# Substitutions in a nanobody against a bacterial acyl-CoA thioesterase

The target is a bacterial acyl-CoA thioesterase: MADSREPTLRVTMLPRDTNALGTIFGGVILSHIDLAGGVAAAREARRHFVTRAMREVEFIAPVYVGDVVSFYTSLQRRGTTSLTIRVEVEAERFNEPGHNVQVTAAEVVYVAIDEAGKPLSVR

The starting nanobody, numbered sequentially along its chain, is: EVQLVESGGGLVQPGGSLTLSCAASGFTFSDYGMAWYRQAPGKKRELVAYIFPSGLEVYMKSVKGRFTISRDNAKNSVYLQMNSLRAEDTAVYYCAAYSFTTLDTYWGQGTLVTVSS

Structure prediction before any mutation:
Amino acid sequence: MADSREPTLRVTMLPRDTNALGTIFGGVILSHIDLAGGVAAAREARRHFVTRAMREVEFIAPVYVGDVVSFYTSLQRRGTTSLTIRVEVEAERFNEPGHNVQVTAAEVVYVAIDEAGKPLSVR
Amino acid sequence: EVQLVESGGGLVQPGGSLTLSCAASGFTFSDYGMAWYRQAPGKKRELVAYIFPSGLEVYMKSVKGRFTISRDNAKNSVYLQMNSLRAEDTAVYYCAAYSFTTLDTYWGQGTLVTVSS
């Protein structure tokens, strides 16, 4: 590992259909970005969160079947009712153990809500 | 059986607009992430836009500001409004559904969009 931080999520990309294209994990990755960000938000404040925005997403490298994909999160901003979580996504190549490439990064904005759906303070 | 059927493709001039539709069946539509992908001749299939079950929209850089993805859970349908079309948007467009439970992706057969004068 290039640094000592623990990922919030780590998954092996093994789709059920063996004919899946290696460049079609984009939707899978976006869904896991949201999941990882939500976990990070819950660590910052014990609230129900809704995802408000996902920004600056650009796929820099493909993900292939068999790659181990790690999602690293960090708090970027704490607003009044919102948390902005940066999610960095790396893939370790199946055929090159120890070789990690950046797949994408995103900023995800989570808004805390009460049971009526109204914004609630995260402070 | 999961089925995704795209429609709305065709020939359009640069600067024009086109709306793609995808009708879904065989699963609980409101629980799935939905996406549009495209594949130009000689290129790999690439994500264009994604819409979460919640309605949160994500766009790739090449289409942001020009394309709008939407879903109608009552009609089990996802749409792609394509505006300000360019020649580089020429591709076969695929509807995809992502299962959060099984982590599988399901695909339609595709609809061809040609942007040419």

All structures and binding effects described here come from computation, not from experiment.

## CDR2 and the target helix around L30

The first variant makes the substitutions F52V/Y106E in the nanobody, and predicted binding is greatly reduced. In the starting design, F52 of CDR2 lies against target L30, S31, D34 and M54, while Y106 of CDR3 has no lasting contact. The variant cannot be placed reliably on the target. Losing the large ring is the likelier cause, though the new charge at 106 may contribute. The starting sequence remains the working design.

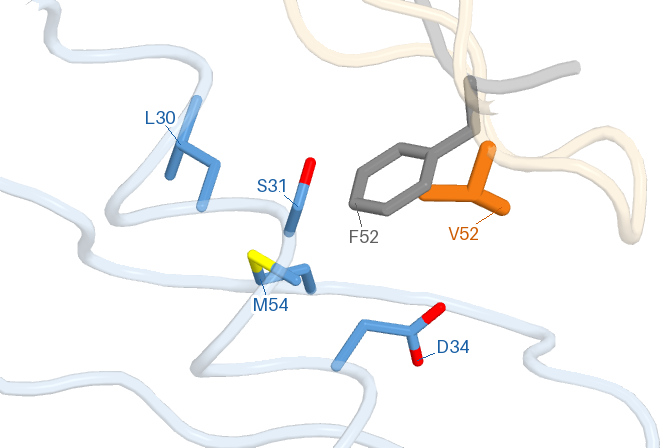
F52V beside target L30, S31, D34 and M54, with the old side chain in gray, the new one in orange and target residues in blue. Each close-up shows one of several predicted models, with close polar atoms joined by dashes; the text follows the consensus of the predictions, so the two can differ.

With Y50L/V58W, the modelled interaction gets much weaker. Binder Y50 normally touches target G27 and L30 and hydrogen-bonds to S31, and binder V58 sits among target L30, M54 and V57. No dependable complex emerges. Leucine may cover too little of the helix, or tryptophan may be too bulky for the valine's place.

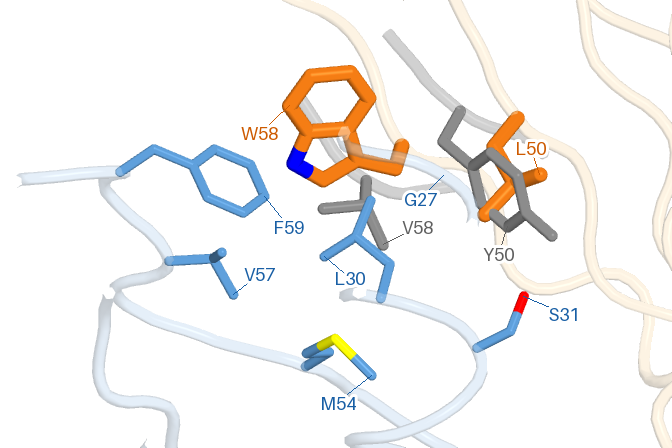
Y50L/V58W with target G27, L30, S31, M54, V57 and F59.

Y50H/F52E also sharply reduces predicted binding. Both original rings rest on target L30, and their replacements leave the binding geometry unresolved. A polar imidazole and a carboxylate are plausibly poor partners for that leucine, and glutamate could also be repelled by target D34.

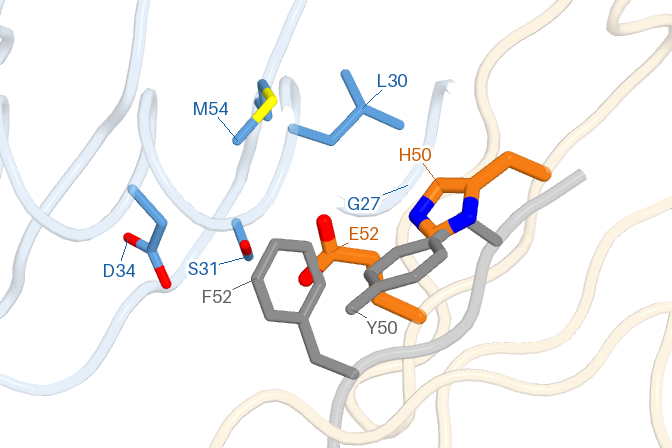
Y50H/F52E with target G27, L30, S31, D34 and M54.

Pairing V58W/Y98L makes the modelled interaction far weaker. The substitutions remove the valine that meets target L30, M54 and V57 and the CDR3 tyrosine that meets target V28 and S31. Neither variant containing W58 docks convincingly, which suggests crowding, but each carries a second change that could be responsible.

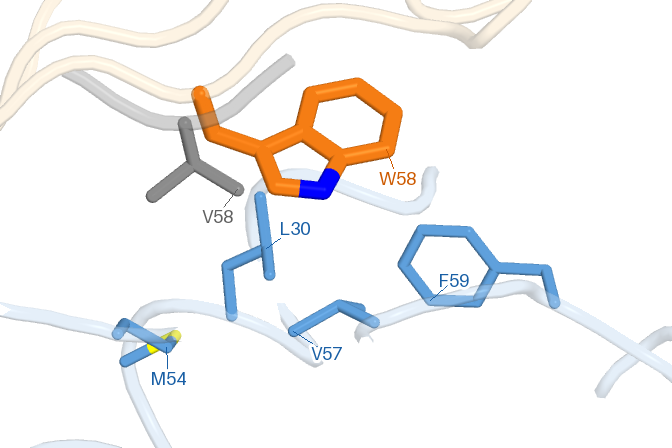
V58W among target L30, M54, V57 and F59.

F52Q on its own greatly reduces predicted binding. The ring that spans target L30, S31, D34 and M54 gives way to a flexible polar amide, and no trustworthy arrangement remains. Here position 52 is isolated, so we can infer that its broad nonpolar face is important to the interface.

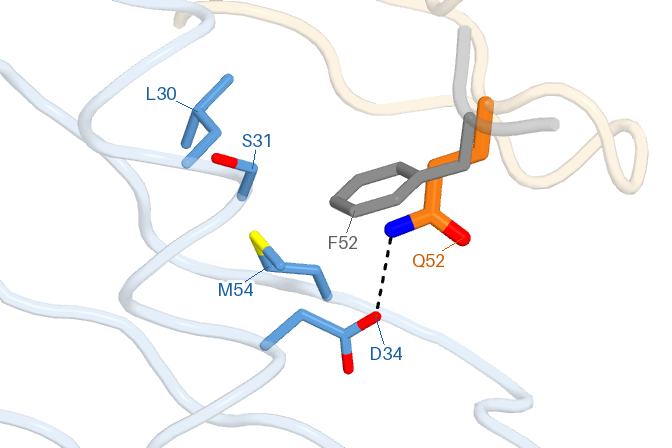
F52Q near target L30, S31, D34 and M54.

With Y50F, predicted binding is improved. Phenylalanine keeps the tyrosine's contacts with target G27 and L30 and gives up the hydrogen bond to S31. A hydroxyl must shed water to enter an interface, and this one's hydrogen bond may not repay that cost. Y50F is carried into the working design.

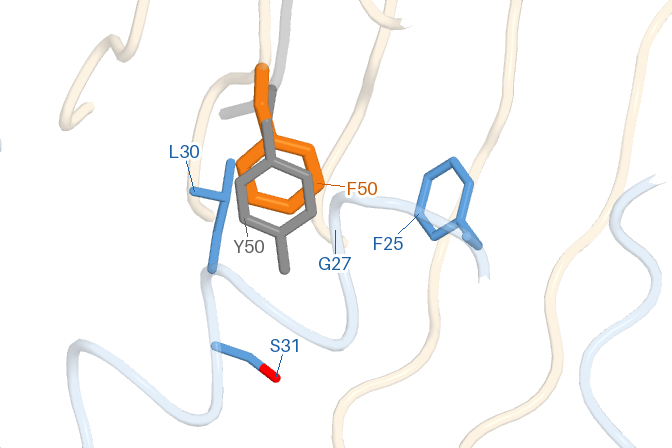
Y50F with target F25, G27, L30 and S31.

## The CDR loops and the target loop around R16

The modelled interaction gets weaker with F50Y/Y98R. The restored Y50 touches target F25, G27 and L30. At binder position 98, tyrosine's contacts with target V28 and S31 are replaced by arginine's with F25 and V28, along with a salt bridge to D17 and a hydrogen bond to the R16 backbone. Elsewhere, binder L47 gains target F59 and binder F52 loses target D34. Undoing Y50F could explain the decline by itself, and the new polar contacts evidently do not make up for it.

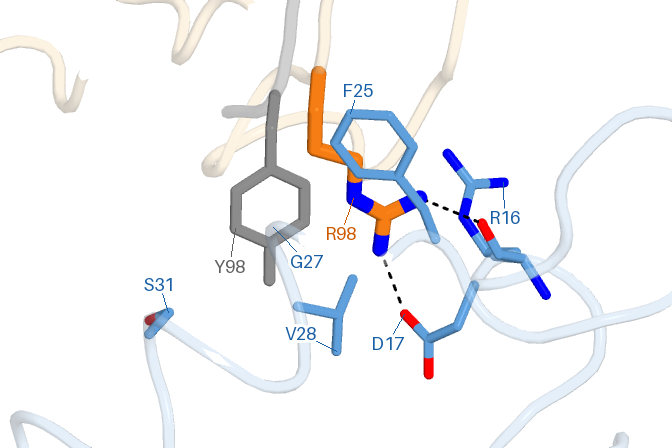
Y98R with target R16, D17, F25, G27, V28 and S31.

E57M/L103G strengthens the modelled interaction. Both positions are peripheral: binder residue 57 only grazes target M54 before and after, and residue 103 goes from brushing target R16 and D17 to brushing R16 alone. The larger changes occur elsewhere, as binder K61 meets target E56 and V57, binder L47 gains target F59, and binder F52 loses target D34 and M54.

Removing a negative charge may ease the approach to the acidic target loop around E56, and glycine may let CDR3 settle differently. The direct contacts do not explain the gain, and neither substitution is tested alone. Both join Y50F in the working design.

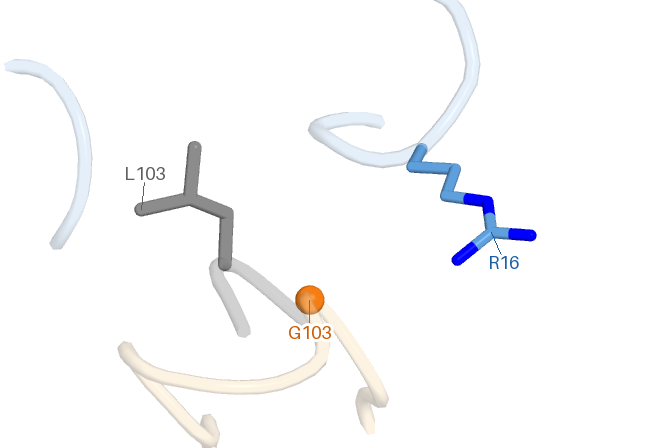
L103G beside target R16.

T101P leaves predicted binding essentially unchanged. Neither threonine nor proline keeps a contact with the target at this CDR3 position, which probably explains the tolerance. A salt bridge appears between binder K64 and target E56 without clear benefit, and the working design keeps T101.

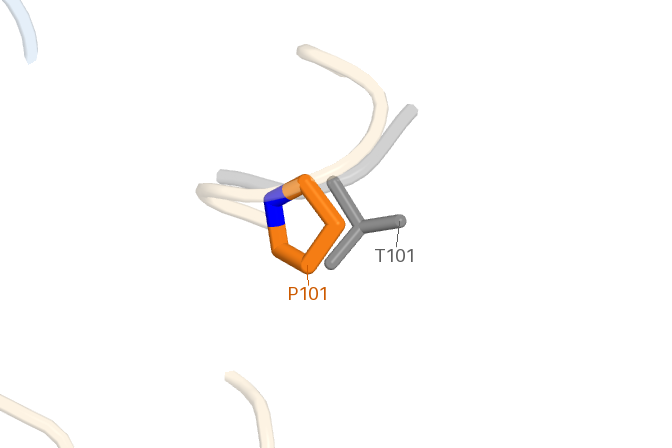
T101P, with no target residue near enough to be drawn.

## The aromatic residues facing target F25 to S31

Under F52R/G103P, predicted binding is strongly reduced. In the working design, F52 rests on target L30 and S31, and G103 lies just within reach of target R16. The variant has no reliable docked position. Arginine puts a charge where a nonpolar ring sat, in keeping with the other losses at 52, although proline may also restrict a backbone that glycine left flexible.

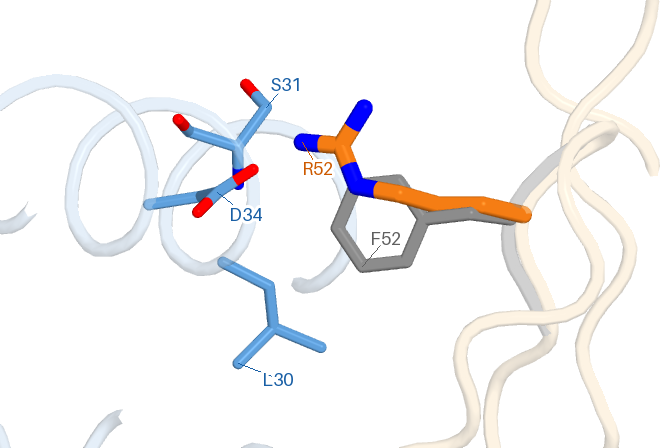
F52R laid onto the earlier design's pose, with target L30, S31 and D34.

The single substitution F100P makes the modelled interaction much weaker. Binder F100 leans on target S31, whereas proline holds no contact and the nanobody shifts on the target. Binder F50 loses target F25, binder K61 loses target E56, and binder F52 exchanges target S31 for M54. The missing ring, the constrained backbone or both may be responsible. Proline is thus tolerated at 101 and costly just one residue away.

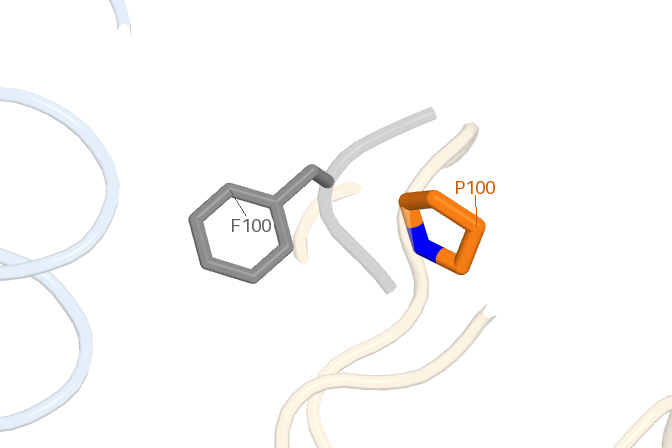
F100P, with the old binder laid onto the new pose and no target residue near enough to be drawn.

F50H/Y98K brings a large reduction in predicted binding. Where F50 covers target F25, G27 and L30, histidine reaches only L30. Lysine at 98 retains target F25 and loses V28, while adding a salt bridge to D17 and a hydrogen bond to the R16 backbone. Binder F100 picks up target G27 and V28, and binder K61 loses a contact with target V57. The new contacts appear unable to replace the original pair of rings.

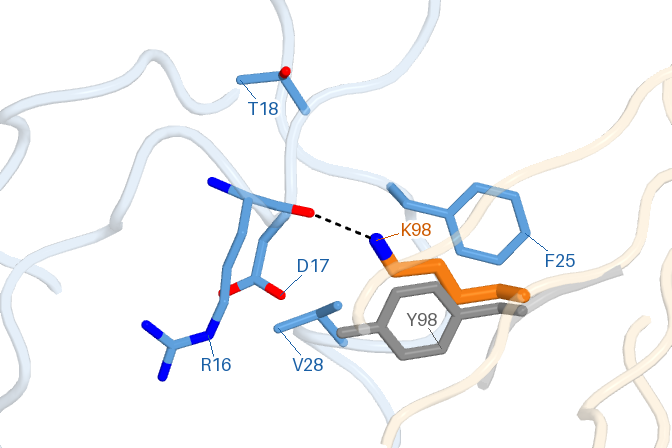
Y98K with target R16, D17, T18, F25 and V28.

With A96L, the modelled interaction gets weaker. Both alanine and leucine touch target F25, but in the variant binder Y37 and F50 lose that residue and binder W107 loses target N19. The larger side chain probably keeps its neighbours from closing around the target ring, so added hydrophobic bulk can mean poorer packing overall.

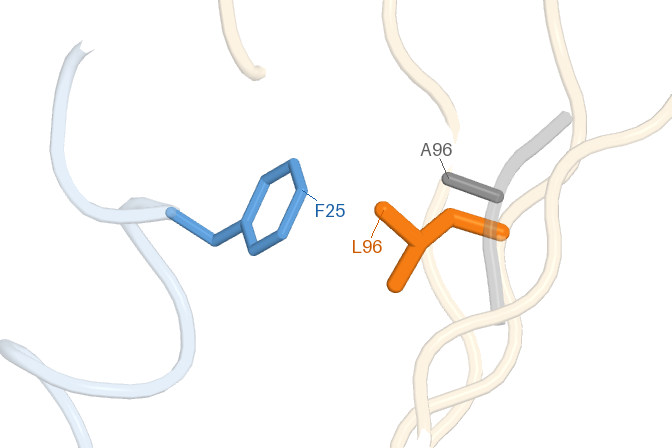
A96L beside target F25.

## CDR2 and residue 98 along the target strand and helix

Predicted binding is greatly reduced by Y59W/Y98R. Binder Y59 only skims target V57, while W59 lies against target R55 and forms backbone hydrogen bonds with M54, E56 and V57. R98 keeps the tyrosine's contacts with target F25 and V28 and adds a salt bridge to D17, and binder F100 gains target G27. However, binder K61 loses its packing against target V57 and its salt bridge to E58. Those losses, or the cost of partly burying arginine, may outweigh the gains, but the two substitutions cannot be separated.

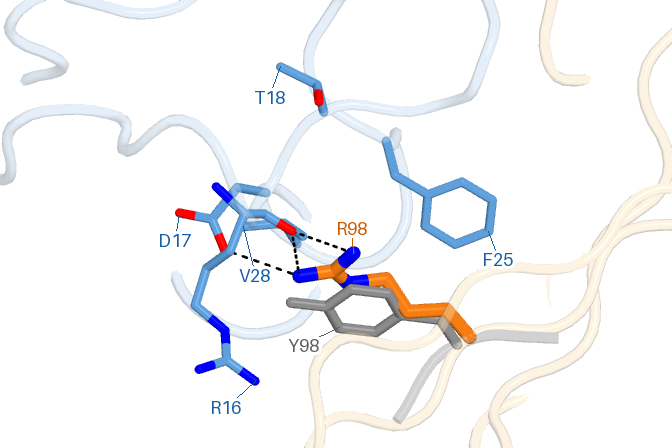
Y98R with target R16, D17, T18, F25 and V28.

F52S/Y98I leaves the modelled interaction far weaker. It removes one ring from target L30 and S31 and another from target F25 and V28, and the resulting complex is too uncertain to interpret. Small, polar serine fits the pattern of losses at 52, while isoleucine's share is unknown.

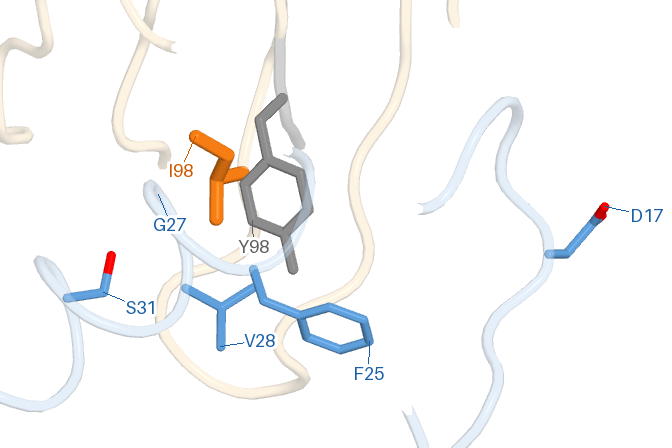
Y98I with target D17, F25, G27, V28 and S31.

For F50V/M57V, predicted binding is again much reduced. Valine at 50 keeps target L30 but no longer reaches F25 or G27, and valine at 57 loses methionine's faint contact with target M54. Binder K61 also lets go of target E56 and V57, including its backbone hydrogen bond to the latter. Hydrophobicity without a ring's reach seems insufficient at 50, though M57V may contribute.

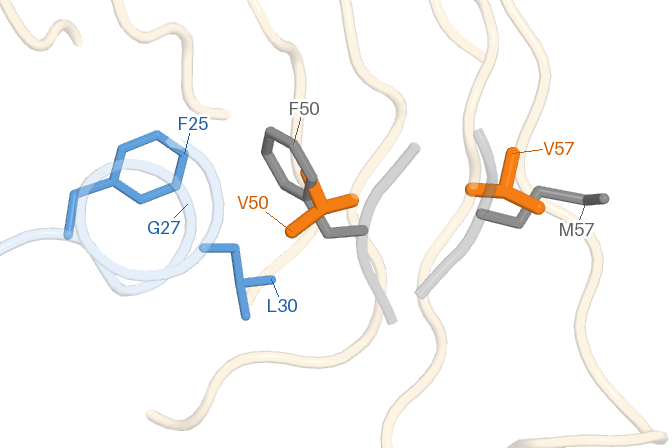
F50V/M57V with target F25, G27 and L30.

L56Y makes the modelled interaction much weaker. Binder L56 fits against T51 and A53 on the target strand, and with tyrosine there the nanobody finds no well-defined placement. The longer, rigid side chain and its hydroxyl may not fit a site that suits leucine.

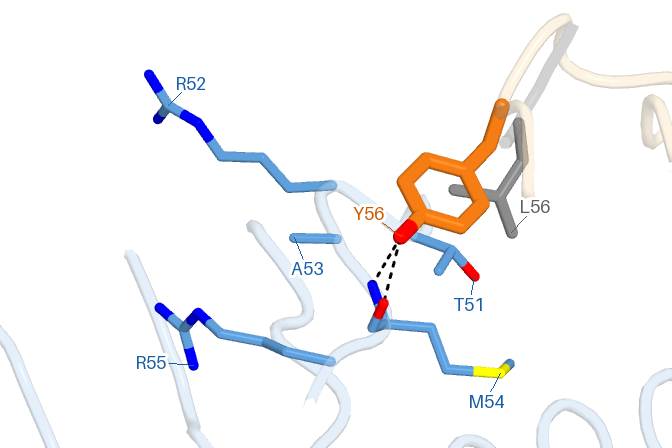
L56Y with target T51, R52, A53, M54 and R55.

## The interface as a whole

The best design carries Y50F/E57M/L103G. Its predicted binding is greatly improved over the start, and its interface is modelled with moderate confidence.

Its sequence is: EVQLVESGGGLVQPGGSLTLSCAASGFTFSDYGMAWYRQAPGKKRELVAFIFPSGLMVYMKSVKGRFTISRDNAKNSVYLQMNSLRAEDTAVYYCAAYSFTTGDTYWGQGTLVTVSS

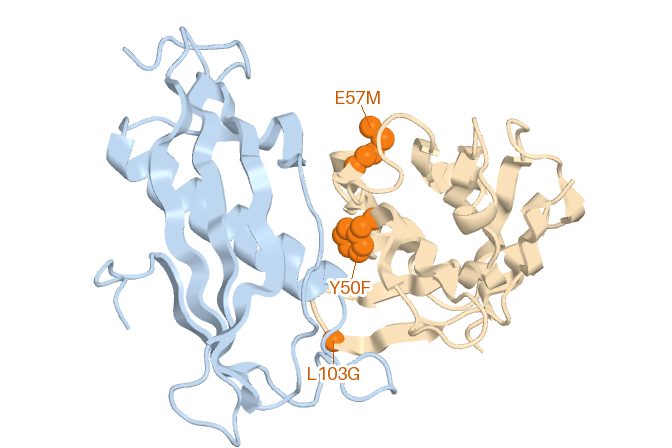
The whole final complex, with the target in pale blue, the binder in pale orange and the side chains that differ from the start as orange spheres.

The predictions favor a binder that covers target F25 and the adjoining helix with aromatic rings. Single substitutions support phenylalanine at binder positions 50, 52 and 100. Tyrosine appears preferable at 98, although it is only ever changed alongside another residue. A small alanine at 96 seems to leave room for binder Y37, F50, T105 and W107 to gather around target F25.

Along the target strand and the loop after it, the predictions favor aliphatic side chains of modest size: leucine at binder 56 and, less certainly, valine at 58. Framework L47 and M60 cover target F59, and binder K61 supplies a backbone hydrogen bond to target V57 and a salt bridge to target E58. At the rim, binder M57 and G103 are favored as a pair.

The changes to avoid, by these predictions, are small, polar or charged replacements for the rings at 50 and 52, proline at 100, and extra bulk at 56, 96 and probably 58. No variant that trades the ring at 98 for a salt bridge to target D17 improves predicted binding, so close nonpolar packing appears to be the better priority.